User: What surface does this nanobody cover on its target, the bacterial small ribosomal subunit protein bS20?

Target: MANSKSAKKRIRQNRRRQERNRNQRSRLKTAIKDVGAAEDGEAAEQAFRRASSLLDRFSRRGLLHRNKAARKKAQLAKLVQEKGGDA

Starting nanobody: EVQLAESGGGLVEPGGSLRLSCAASGRTLRYAALGWGRQAPGKQRELVATIYIVGYAEYVDSVKGRFTISRDNAKNTVYLQMNSLKPEDTAVYYCNASWRSSSGTYEESWGQGTQVTVSS

Structure prediction before any mutation:
């Protein structure tokens, strides 16, 4: 049977980690949504910088696969292109 | 109309470097994706590097770490720095611009091409 003090410490640490991850995922989702909700190219560029920073941070922290972060950045870069309206 | 003018091609030994330039003219393409494609003899043209206004760049695996794309938005110019060149990089290199039209379709333009030859 595992040490009960060590088990309680693990439960508390897991809960705190889960809360941090939930909060940061919500911030990332909002940042991504802001790129699509931007009214023009300049607003989209600003939102992209916030989302890109969060995607990079998540990737470095192991919270998001490197390839998924790259794919999302590519999607968002194209969306900024669309919001700019070069036609 | 968009016009793309490439320069910087030439003959280089394996391991050497070249820097390609492409000036865009005719209209401002601030939000266009700019890039470089290449076509080797008997092969289909392939896009090898793309850069967006936000500075995000994508590369095909075969050139990653050796090629660097950059853009100067004030000059409407895109560059391709090619290092550690290999014989397999021999091709005509074309500048590319792509954008979304007002009708919602993607349009693109290619330059006339500049020859890059990597040979001993």
């Amino acid at each position: 049977m595992a040490n009960s003090k060590s088990a309680k410490k693990r439960i508390r640490q897991n809960r705190r980690r889960q809360e941090r991850n939930r909060n940061q995922r919500s911030r990332l989702k909002t940042a991504i949504k802001d790129v699509g909700a931007a009214e023009d190219g300049e607003a989209a560029e600003q939102a992209f910088r916030r989302a890109s920073s969060l995607l990079d941070r998540f990737s470095r922290r192991g919270l998001l696969h490197r390839n998924k972060a790259a794919r999302k950045k590519a999607q968002l870069a194209k969306l900024v292109q669309e919001k700019g309206g070069d036609a | 109309e968009v016009q793309l003018a490439e320069s910087g091609g030439g003959l280089v030994e394996p391991g050497g470097s070249l820097r390609l330039s492409c000036a865009a003219s005719g209209r401002t393409l601030r939000y266009a994706a700019l890039g470089w494609g290449r076509q080797a003899p008997g092969k289909q043209r392939e896009l090898v590097a793309t850069i967006y206004i936000v500075g995000y760049a994508e590369y095909v695996d075969s050139v990653k770490g050796r090629f660097t794309i950059s853009r100067d938005n004030a000059k409407n110019t895109v560059y391709l720095q090619m290092n550690s060149l290999k014989p397999e990089d021999t091709a005509v290199y074309y500048c590319n611009a792509s954008w979304r039209s007002s009708s919602g379709t993607y349009e693109e333009s290619w330059g006339q091409g500049t020859q890059v030859t990597v040979s001993s």

Expert: It covers a helical surface, with F48, A77 and V80 amid the charged E45, K78, E82 and D86. Numbering is sequential along each chain, not an antibody scheme. All structures and binding effects here are computed predictions, not measurements.

User: Binder V54 in CDR2 packs against target F48, A77 and V80, while Y106 in CDR3 grazes Q81. If we make V54→L + Y106→M, do we lose affinity?

Expert: No, predicted affinity is kept, and the start remains the best design so far. L54 meets target F48 and R49, and M106 meets Q81 and E82. Binder R27 gains a salt bridge while R100 loses one, so the changes may cancel.

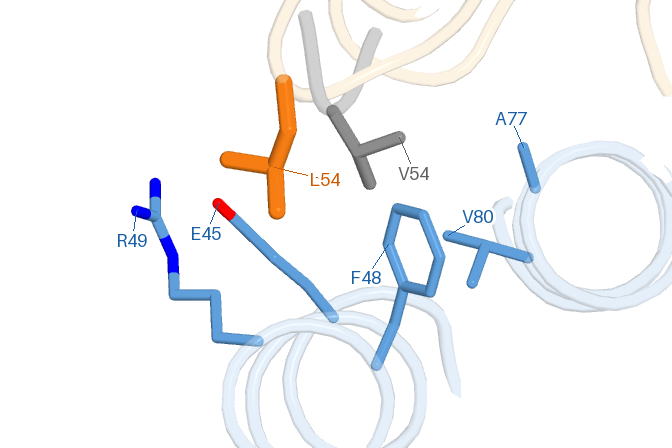
V54→L with target E45, F48, R49, A77 and V80; close-ups show old side chains gray, new ones orange and target residues blue. These views use one predicted model apiece and draw its polar contacts as dashes; a bond that most other predictions lack is treated as absent in the text.

User: Binder R30 in CDR1 forms a salt bridge with target E45. Is complex formation favoured or disfavoured by R30→H + Y106→N?

Expert: Neither, in the prediction. H30 only brushes target E45 and D86, and N106 makes no lasting contact, so that bridge seems dispensable here.

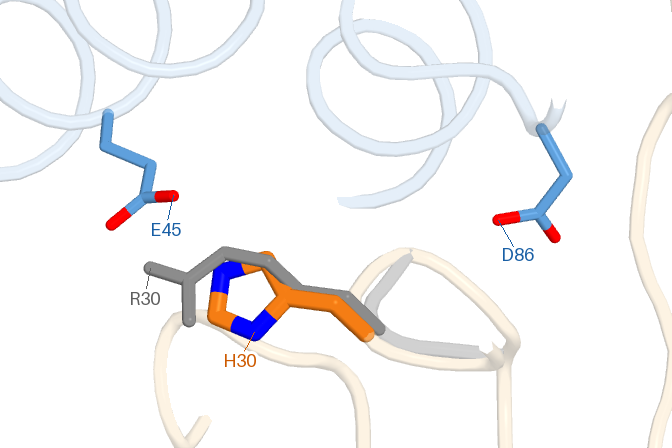
R30→H with target E45 and D86.

User: Binder A32 has a backbone hydrogen bond to target D86, and Y52 lies against A77 and K78. Is A32→M + Y52→W favourable or unfavourable for binding?

Expert: Unfavourable, as modelled. No reliable pose emerges. Either larger side chain might crowd the interface.

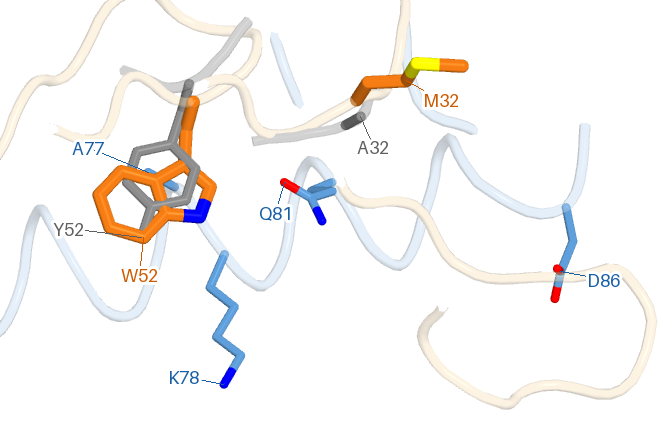
Y52→W + A32→M with target A77, K78, Q81 and D86.

User: Binder I53 grazes target E45 and V80, and W99 rests on D86. Is I53→T + W99→R harmful or helpful?

Expert: Harmful, the prediction suggests. The binder's placement becomes uncertain, leaving no contacts to explain why.

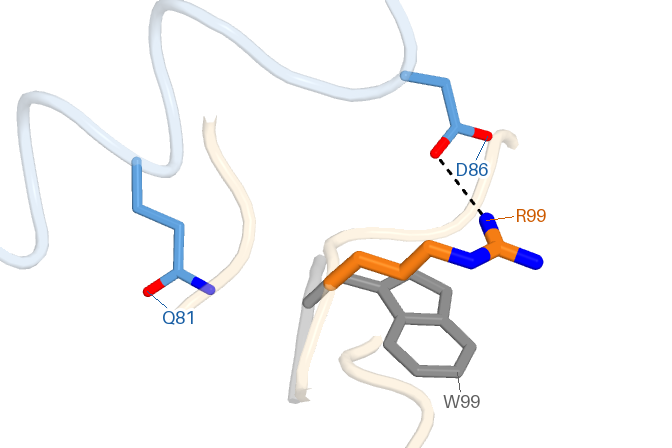
W99→R with target Q81 and D86.

User: Binder Y31 in CDR1 covers target G41, E45, V80 and G84, and hydrogen-bonds to E45. Does Y31→N + V54→M cost affinity?

Expert: Yes, predicted affinity falls, and the pose is unresolved. Losing the broad ring may matter, though M54 could contribute.

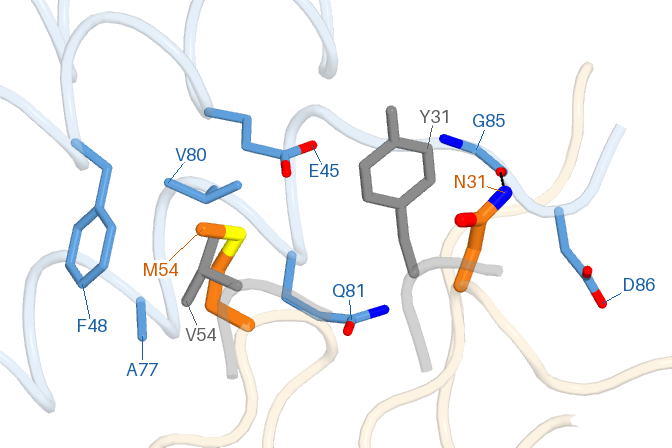
Y31→N + V54→M with target E45, F48, A77, V80, Q81, G85 and D86.

User: Binder R100 in CDR3 forms a salt bridge with target E82. Is the complex favoured or disfavoured by Y31→E + R100→D?

Expert: Strongly disfavoured in the model, with no dependable pose. Both replacements bring negative charge toward target glutamates, so repulsion is plausible, on top of losing the ring.

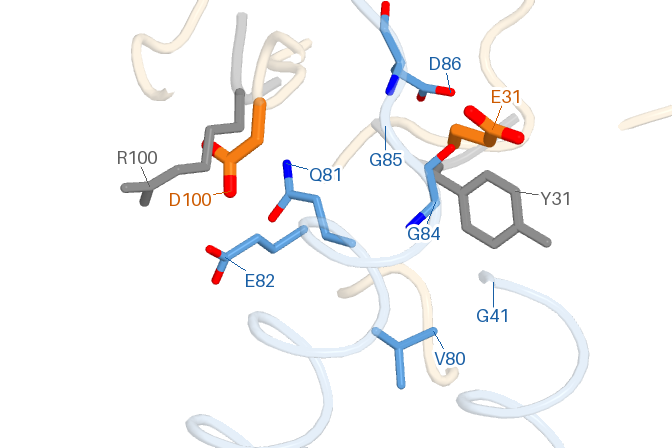
Y31→E + R100→D laid onto the earlier pose, with target G41, V80, Q81, E82, G84, G85 and D86.

User: Binder A33 only skims target Q81. State whether A33→P is favourable or unfavourable.

Expert: Unfavourable for predicted binding, with no clear placement. Proline restricts the backbone and removes its amide hydrogen, which may distort CDR1.

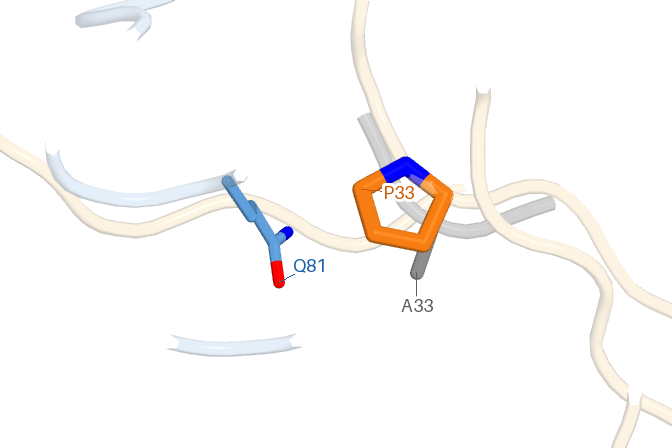
A33→P laid onto the earlier pose, with target Q81.

User: Binder Y31 covers the target's glycines, and Y52 meets A77 and K78. Is Y31→D + Y52→T harmful or helpful?

Expert: Very harmful, according to the prediction, and the pose is uncertain. Both aromatic rings give way to short polar groups, probably sacrificing packing.

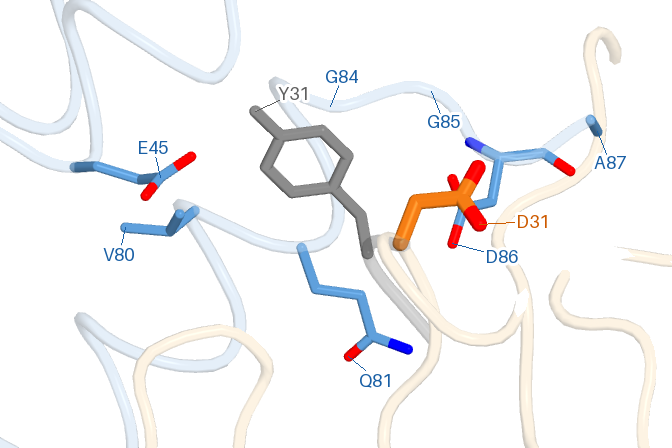
Y31→D laid onto the earlier pose, with target E45, V80, Q81, G84, G85, D86 and A87.

User: Binder Y31 also has that hydrogen bond to target E45. If we make Y31→W alone, do we lose affinity?

Expert: No, we gain a great deal of predicted affinity, and this becomes the best design so far. W31 spreads over target G41, E42, G84 and G85. Its backbone and that of binder I53 hydrogen-bond to target Q81, while A32 and Y56 lose their hydrogen bonds. Glycines lack side chains, so they probably leave a flat surface suited to a wide ring.

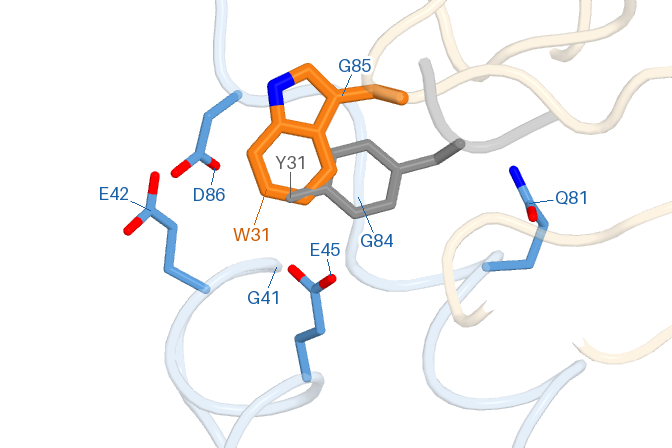
Y31→W with target G41, E42, E45, Q81, G84, G85 and D86.

User: In CDR2, I53 now also packs against target V80 and Q81, and Y56 against A74 and A77. Is binding favoured or disfavoured by I53→S + Y56→L?

Expert: Favoured in the model, so both replacements join the best design so far. S53 makes little contact, L56 lies along target K73, A74 and A77, and binder W31 shifts onto target E45 and V80. Leucine may suit the alanines and lysine's nonpolar stem, but neither replacement is isolated.

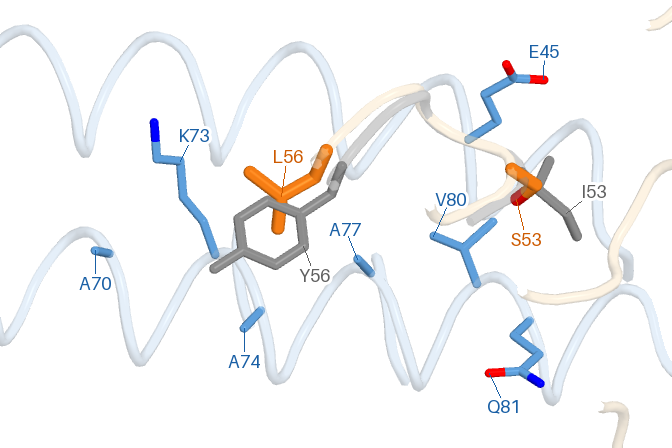
Y56→L + I53→S with target E45, A70, K73, A74, A77, V80 and Q81.

User: Binder R27 brushes target D86 and A87, while W31 covers G41, E42, E45, V80 and G84. Is R27→N + W31→L favourable or unfavourable?

Expert: Highly unfavourable, as computed, with no trustworthy pose. Leucine may be too small to stand in for the ring, although N27 could share the blame.

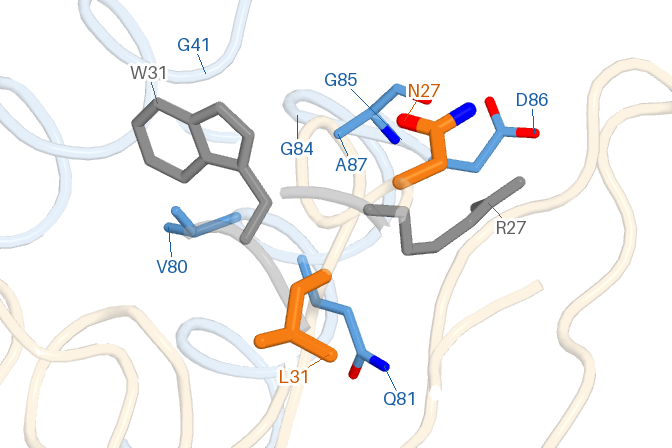
W31→L + R27→N laid onto the earlier pose, with target G41, V80, Q81, G84, G85, D86 and A87.

User: In CDR3, W99 rests on target D86 and S102 grazes it. Is W99→R + S102→D harmful or helpful?

Expert: Neither, apparently: predicted binding holds, and the pair is left behind. R99 skims target Q81, D102 sits near the like-charged D86, and binder R100 loses its backbone bond to that residue. This edge seems tolerant, so the earlier loss with R99 may reflect T53 or the different background.

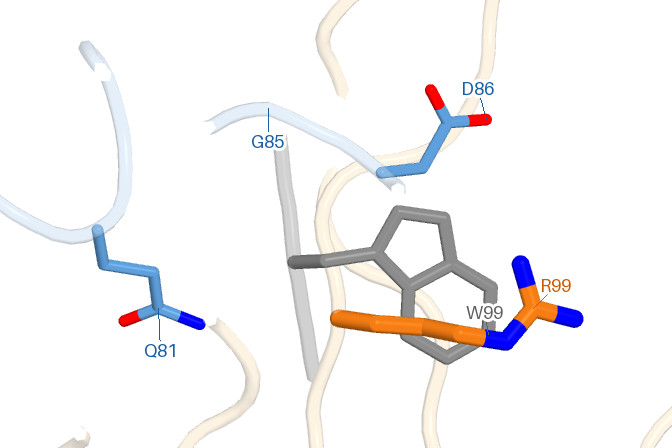
W99→R with target Q81, G85 and D86.

User: Binder W31 spans the glycine patch, and R100 pairs with target E82. Does W31→A + R100→K cost affinity?

Expert: Yes, predicted affinity falls sharply. A31 reaches only target G84, K100 touches E82 without a salt bridge, and binder R30 loses its bridge to target E45. The missing ring is a likely cause, though K100 may contribute.

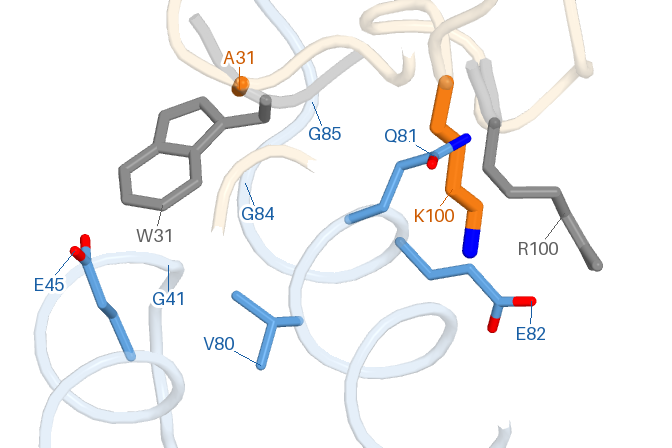
W31→A + R100→K with target G41, E45, V80, Q81, E82, G84 and G85.

User: Neither L29 in CDR1 nor S103 in CDR3 touches the target consistently. Is the complex favoured or disfavoured by L29→I + S103→G?

Expert: Favoured, by prediction, giving a new best design so far. I29 still makes no lasting contact, and G103 only grazes target D86. Binder R100 trades its E82 salt bridge and D86 backbone bond for packing and a hydrogen bond with target Q81, near the like-charged K78. The contacts don't clearly explain the gain; loop shape might.

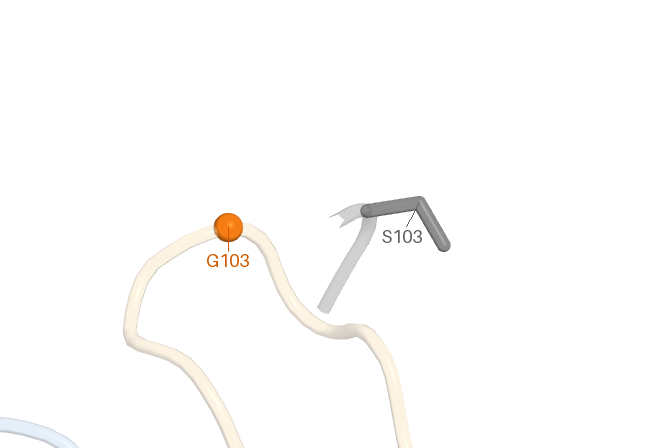
S103→G, with the old binder laid onto the new pose and no target residue close enough to draw.

User: Binder A33 lightly touches target Q81. Is A33→L favourable or unfavourable?

Expert: Neither; it looks neutral in the model and is not kept. L33 still only skims target Q81, so its bulk seems to add little, though binder R100 now packs against target K78.

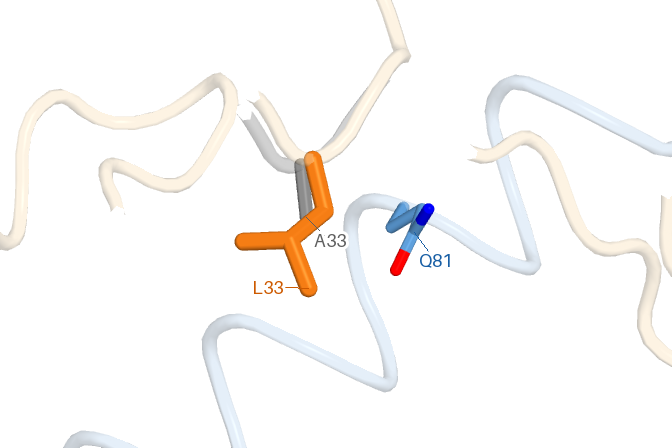
A33→L with target Q81.

User: Binder W31 covers target G41, E42, V80 and G84, and S101 brushes E82, G85 and D86. Is W31→Y + S101→L harmful or helpful?

Expert: Neither, as predicted, so this step is not carried forward. Y31 packs against target G41, E45, G84 and A87 and hydrogen-bonds to E42's backbone, while L101 meets G85. Binder R27 gains a salt bridge as R30 loses one. Tyrosine may suffice in this background, or L101 may compensate.

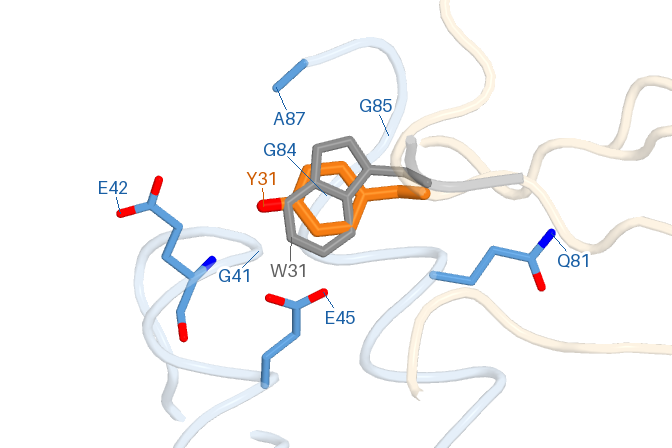
W31→Y with target G41, E42, E45, Q81, G84, G85 and A87.

User: Which design is best overall, and what does this target want?

Expert: The best carries L29→I + Y31→W + I53→S + Y56→L + S103→G. It is predicted to bind far better than the start, with a confidently modelled interface.

Final nanobody: EVQLAESGGGLVEPGGSLRLSCAASGRTIRWAALGWGRQAPGKQRELVATIYSVGLAEYVDSVKGRFTISRDNAKNTVYLQMNSLKPEDTAVYYCNASWRSSGGTYEESWGQGTQVTVSS

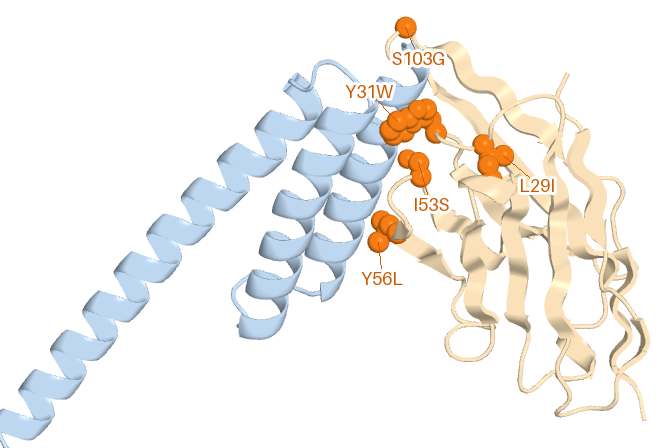
The final complex, target pale blue and binder pale orange, with side chains that differ from the start as orange spheres.

The predictions favour a large aromatic at binder position 31, over target G41, E42, V80 and G84, with tryptophan the only isolated gain. They also favour a CDR2 that offers nonpolar surface: Y52 against target A77 and K78, V54 against F48, A77 and V80, and L56 against K73 and A74.

Polar groups line the edges. Binder R30 pairs with target E42 and E45, R100 and the S98 backbone hydrogen-bond to Q81, and S102 to D86, though individual salt bridges appear expendable.

The predictions argue against proline at binder position 33 and against non-aromatic residues at 31, especially acidic ones, although those at 31 always came with another replacement.